# Side-chain swaps in a nanobody against an Empedobacter lipocalin-like protein

A histidine on a β-strand marks this site on the lipocalin-like domain-containing protein from Empedobacter, offering both a flat ring for packing and nitrogens for hydrogen bonding. The binder facing it is a nanobody (VHH). All structures and binding outcomes described here are computed, and none is an experimental finding.

Target sequence: MVLGSFVVTNAQTESETLNWLQENKPTLDHVNCQAYNLYGDYFEITDDYVKLYNDEKQYCKIYWKDVTKVTTEDNFFYLISNKKVDDKNVQLKMLITNTPARESFVNALRHMVDLKTTIAKSKLF

Starting nanobody: QVQLQESGGGLVQAGGSLRLSCAASGSSVRDNAVTWYRQAPGKQREWVATMLGRGITDYASSVEGRFTLSRDNAKNTVYLQMNSLKPEDTAVYYCNLKEDGVRYWGQGTQVTVSS

This is the structural model for those sequences.
């Protein structure tokens, strides 16, 4: 694995993927939570969830098991959950302007989602 | 030291437009992220839009397509053009500037949209 690069392989464990995401959080230029209109100063990534929060105790938490897809649009990418507020999916909109860093972060998010979702696991059985 | 002054608020009918200004001193809007928030009575403050130091902009989903950020680096000012205003846009609008992990807030400007 190249520094700041993430290549998806069958050998990538949940722990390795989580550690990579933790180490590469600083490449995020911007994160917000669309359904809550929340701009967060702090971004927490755990083996259960991601959480965006600020100093005013406002937060947006997305559990990996609830994620339905990771999509991209220009320099932005989205972690989309099946939970809704006011008929809008709770999702994180993230920005990384450096293209290799963005592609690696998206790959790591997708891999973490694949490892954690019931749909991916049920297809293996 | 770092000071922000919002202006341009007022009363407008639904469907109308307003332009808010966020004039900064003691820090540069060219180099630092400037963010608009709003707070309606009885609600939590919500994020509206952010201008990043490279000029990249992002918007809350509730305002995207209707609100547009711009800036004038010579005047050290960020503008929020608000079009197609709705009654739910009624709020006090605040700007802030983030420099070295610290946020500096303005005093706010009232926007009232009548139906």
């Amino acid at each position: 694995m190249v520094l700041g690069s993430f290549v998806v392989t069958n050998a990538q464990t949940e722990s390795e993927t989580l550690n990579w995401l933790q180490e590469n959080k600083p490449t995020l230029d911007h994160v917000n939570c669309q359904a809550y209109n929340l701009y967060g100063d702090y971004f927490e990534i755990t083996d259960d969830y991601v959480k965006l929060y600020n100093d005013e105790k406002q937060y947006c938490k997305i559990y990996w098991k609830d994620v339905t897809k990771v999509t991209t649009e220009d320099n932005f990418f989205y972690l989309i959950s099946n939970k809704k507020v006011d008929d809008k999916n709770v999702q994180l909109k993230m920005l990384i302007t450096n293209t290799p860093a963005r592609e690696s972060f998206v790959n790591a998010l997708r891999h973490m989602v694949d490892l954690k979702t019931t749909i991916a696991k049920s297809k293996l059985f | 030291q770092v000071q922000l002054q919002e202006s341009g608020g007022g009363l407008v009918q639904a469907g109308g437009s307003l332009r808010l200004s966020c004039a900064a001193s003691g820090s540069s809007v060219r180099d630092n992220a400037v963010t608009w928030y709003r707070q309606a009575p009885g609600k939590q403050r919500e994020w509206v839009a952010t201008m990043l130091g490279r000029g990249i902009t992002d918007y809350a989903s509730s305002v995207e397509g209707r609100f547009t950020l711009s800036r004038d680096n010579a005047k050290n000012t960020v503008y929020l053009q608000m079009n197609s205003l709705k009654p739910e846009d009624t709020a006090v609008y605040y700007c802030n500037l983030k420099e070295d992990g610290v946020r500096y807030w303005g005093q706010g400007t009232q926007v009232t949209v009548s139906s």

Numbering runs sequentially along each chain and follows no antibody scheme. Initially, the binder's CDR2 meets that histidine, target H30, while CDR3 pairs with target D41. In the framework, W47 rests against target N32, N37 and Y39, and R45 forms a salt bridge with target E56.

## Round 1: D31I/R54G/E99H

If the binder takes on D31I/R54G/E99H, its predicted engagement with the target is roughly preserved. Binder positions 31 (CDR1) and 99 (CDR3) make no lasting contact before or after. In CDR2, glycine gives up the hydrogen bond from R54 to target T97, which suggests that this bond is dispensable. The starting design stays.

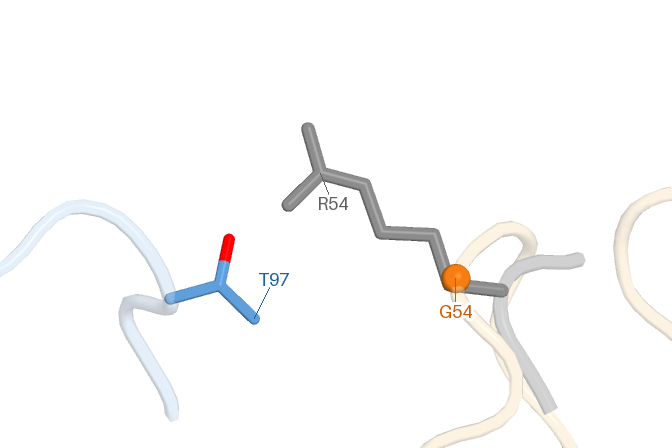
R54G beside target T97, with old side chains gray, new ones orange and target residues blue in the close-ups. In every panel, a dashed line is a polar contact in that particular model; the text goes by what most predictions agree on, which may be fewer bonds.

## Round 2: T50L/L52F/D58G

With T50L/L52F/D58G, all in CDR2, predicted binding deteriorates sharply, and no reliable pose emerges. Beforehand, binder D58 hydrogen-bonds to target H30 and N32 and forms a salt bridge with K93, none of which glycine can reproduce. The larger residues at 50 and 52 may also crowd target H30.

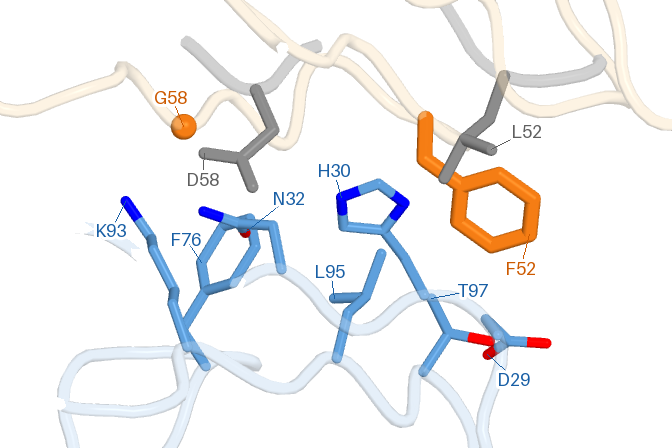
D58G and L52F near target H30, N32, K93 and L95.

## Round 3: I56S/T57I/D58S

With I56S/T57I/D58S in place, the binder is predicted to fall far short of the starting design, and cannot be placed with confidence. Binder I56 and T57 only graze the target beforehand, so losing the D58 carboxylate is a plausible cause, though the swaps are not separated.

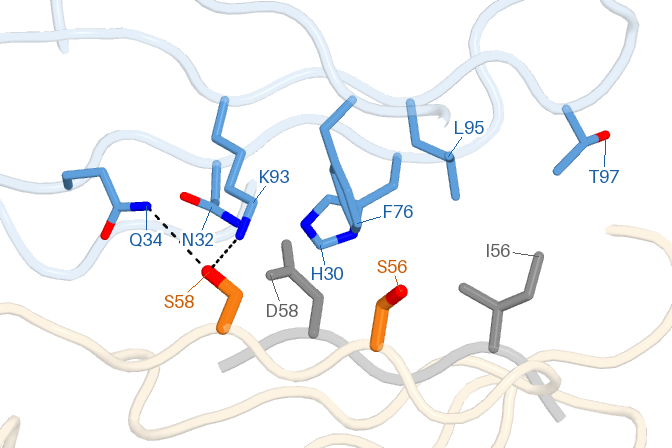
D58S and I56S near target H30, K93, L95 and T97.

## Round 4: T35I/L52I/R103K

For T35I/L52I/R103K, predicted affinity is up, making this the best design so far. In CDR1, I35 lays a nonpolar side chain against target Y39, where threonine has no stable contact. I52 still meets target H30 and L95, K103 in CDR3 keeps the salt bridge to target D41, and binder T50 settles against H30. Covering the tyrosine ring may explain the gain, but any of the swaps could contribute.

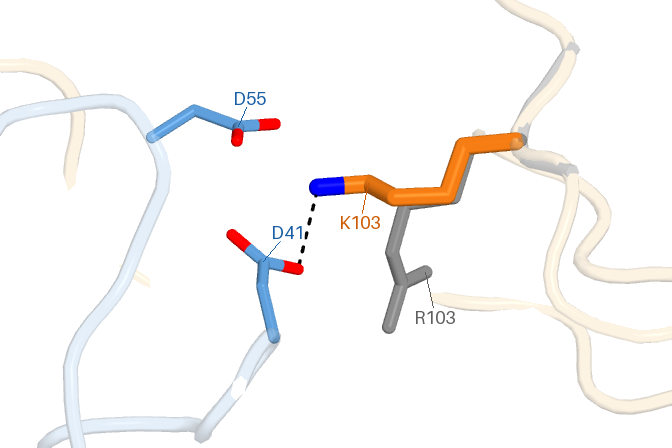
R103K near target D41 and D55, with the old binder laid onto the new pose.

## Round 5: K98G/K103D

Judged against the best design so far, the K98G/K103D variant's modelled hold is far looser, with no dependable pose. Binder K98 skims target Y39, G40 and D41 beforehand, while K103 pairs with D41. Removing both positive charges and adding a negative one probably turns attraction into repulsion.

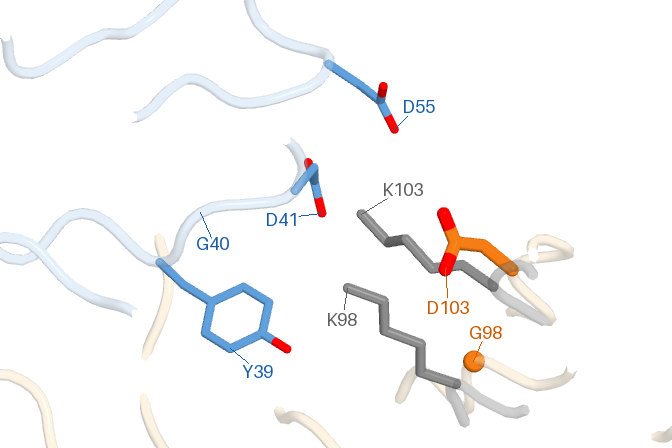
K103D and K98G near target Y39, D41 and D55, with the variant laid onto the earlier pose.

## Round 6: T50L/I56V/D58R

Following T50L/I56V/D58R, computed affinity decreases steeply, and the pose becomes uncertain. Arginine would bring a positive charge toward target K93, the aspartate's former partner. Valine may also cover target F76 and L95 less fully than I56, and leucine may disturb the fit of T50 against target H30.

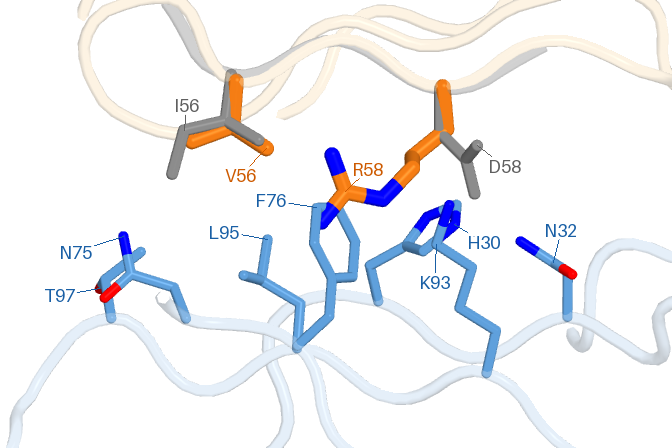
D58R and I56V near target F76, K93 and L95, with the variant laid onto the earlier pose.

## Round 7: T50I/I52Y/R54S

If the binder adopts T50I/I52Y/R54S, its engagement is expected to be impaired. Y52 gains hydrogen bonds to target H30 and the D29 backbone, but position 50 shifts from target H30 to Y39, and S54 loses touch with target T97. New hydrogen bonds evidently need not outweigh altered packing.

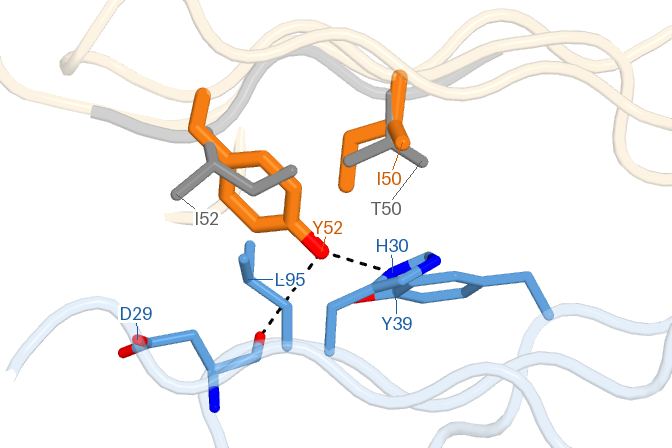
I52Y and T50I among target D29, H30, Y39 and L95.

## Round 8: I52L/D58G

With I52L/D58G, predicted binding deteriorates greatly versus the round 4 design, leaving no trustworthy pose. Leucine at 52 already fits against target H30 and L95 in the starting nanobody, so suspicion falls mainly on the loss of binder D58 and its polar network.

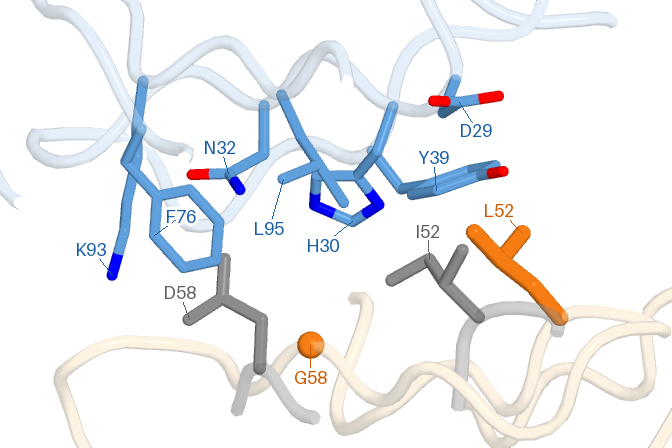
D58G and I52L near target H30, N32, K93 and L95.

## Round 9: I52L/D58Y

Carrying I52L/D58Y, the modelled binder appears to underperform the best design so far by a wide margin. Its placement is again unresolved. Tyrosine can hydrogen-bond, but is probably too bulky, and lacks the charge, to replace aspartate among target H30, N32 and K93.

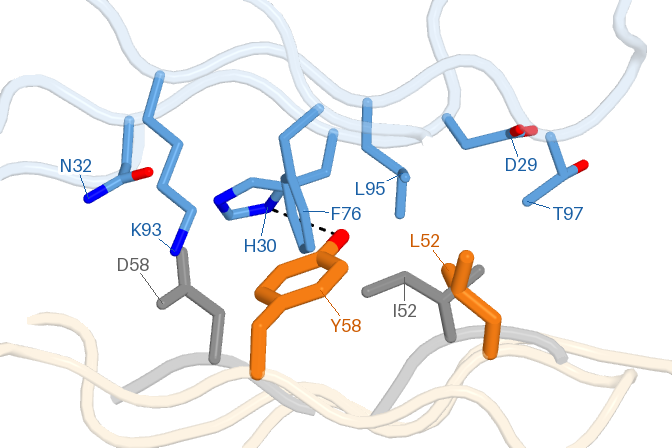
D58Y and I52L near target H30, N32, F76 and K93.

## Round 10: D58S/K103S

For D58S/K103S, predicted affinity is down. Binder S58 hydrogen-bonds to target H30, N32 and K93 but cannot form a salt bridge, and S103 lets go of target D41. Since the hydrogen bonds survive, charge pairing at one or both positions seems to matter.

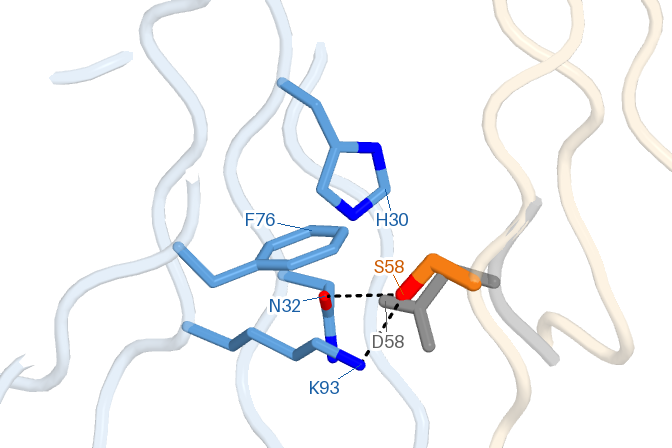
D58S among target H30, N32, F76 and K93.

## Round 11: A33S/R54Q/E99K

Judged against the round 4 design, the A33S/R54Q/E99K variant's predicted hold is firmer, and these swaps are carried forward. Q54 lies against target T97 as arginine does before it, while binder positions 33 (CDR1) and 99 remain without stable contacts. The contacts do not explain this gain.

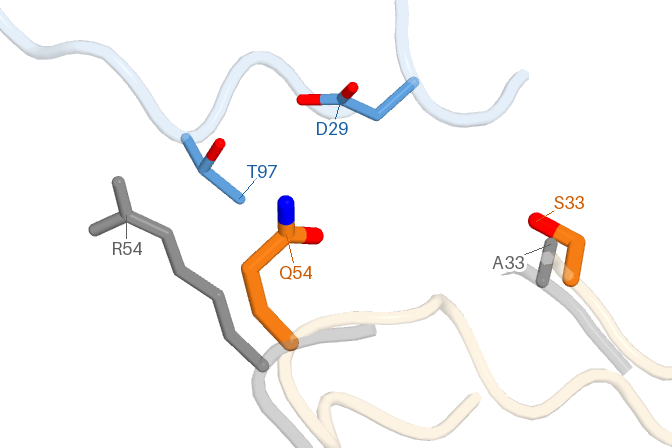
R54Q and A33S with target D29 and T97.

## Round 12: S33I/D58S/K98A

Following S33I/D58S/K98A, computed affinity decreases greatly relative to the round 11 design. S58 keeps the hydrogen bonds to target H30 and N32 but forfeits the K93 salt bridge. A98 loses contact, I33 merely brushes target Y39, and binder K103 loses a salt bridge to target D55. Weaker electrostatic attraction is a likely contributor.

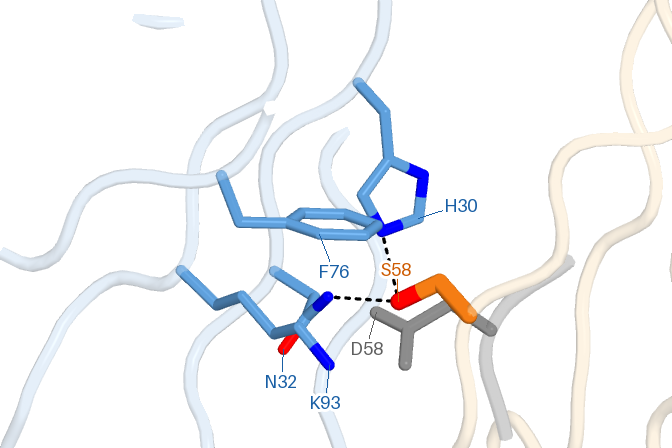
D58S facing target H30, N32, F76 and K93.

## Round 13: S33H/T50L/K103N

If the binder takes on S33H/T50L/K103N, its engagement is predicted to be severely impaired. H33 gains a hydrogen bond to the target D29 backbone, but neutral N103 gives up salt bridges to target D41 and D55. L50 keeps target H30 and loses Y39, while binder W47, I52 and Q54 each shed some packing. Both charge and fit may suffer.

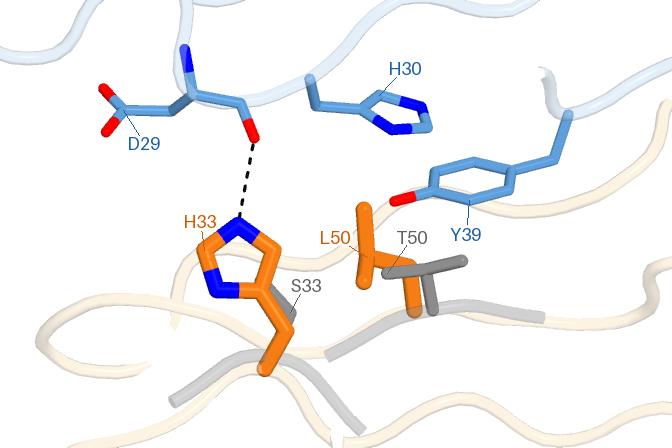
T50L and S33H near target D29, H30 and Y39.

## Round 14: I35N/K98W

With I35N/K98W, modelled binding deteriorates versus the best design so far. Polar N35 scarcely reaches target Y39, and W98 leans on target D41 without offering a countercharge. Binder R45 also loses its salt bridge to target E56. The result fits a preference for nonpolar packing at 35, without isolating it.

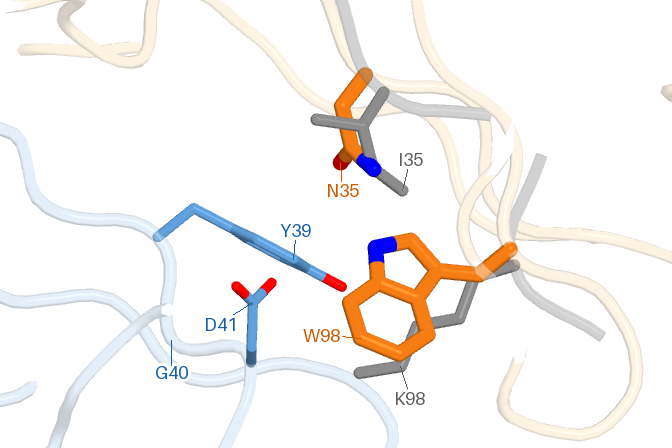
K98W and I35N near target Y39, G40 and D41.

## Round 15: R30S/G53K

With R30S/G53K in place, the binder is predicted to outbind the best design so far, and replaces it. Neither position 30 (CDR1) nor 53 (CDR2) holds a contact before or after. Binder Q54 gains a hydrogen bond to target T97 while I52 leaves target H30, so the benefit may be indirect, and its cause is unclear.

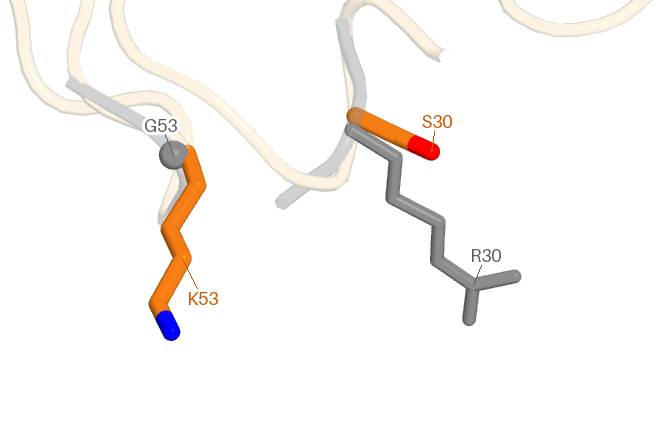
R30S and G53K, with no target residue near enough to draw.

## Round 16: S33P/Q54F

For S33P/Q54F, predicted affinity is essentially flat, and the swaps are not kept. F54 still rests on target T97 without the hydrogen bond, and P33 grazes target Y39. Binder K53 gains a salt bridge to target D29, while W47, I56 and D58 lose some packing, changes that may cancel.

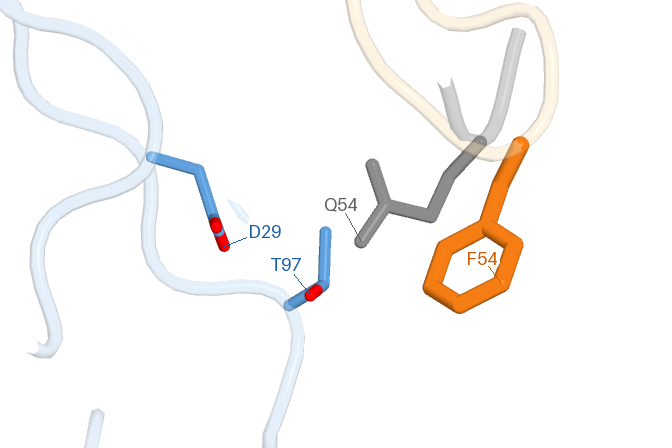
Q54F beside target D29 and T97.

## The resulting design

The best design overall comes from round 15 and carries R30S/A33S/T35I/L52I/G53K/R54Q/E99K/R103K. Its predicted binding is far better than the starting nanobody's, and its interface is modelled with confidence.

Final sequence: QVQLQESGGGLVQAGGSLRLSCAASGSSVSDNSVIWYRQAPGKQREWVATMIKQGITDYASSVEGRFTLSRDNAKNTVYLQMNSLKPEDTAVYYCNLKKDGVKYWGQGTQVTVSS

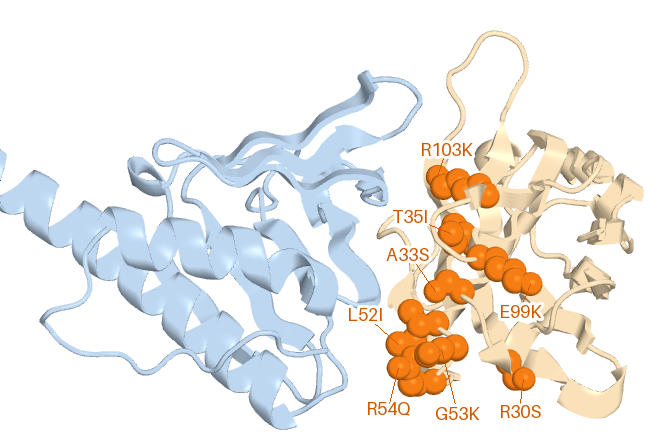
The final complex, with the target pale blue, the binder pale orange and side chains that differ from the start as orange spheres.

## What the target wants from a binder

The predictions favor complementary charges: aspartate at binder position 58, facing target H30, N32 and K93, and a positive side chain such as lysine at 103, facing target D41. They also favor moderately sized packing residues, with I35 on target Y39, T50 on target H30, and I52 and I56 around target L95. Framework W47 on target N37 and Y39, and R45 at target E56, support the interface but are untested by swaps. Position 54 appears tolerant, with glutamine suiting target T97.

The predictions argue against replacing binder D58, removing positive charge at 98 or 103, enlarging T50, or placing asparagine at 35. Because every swap comes with others, these preferences remain inferences, best supported for D58.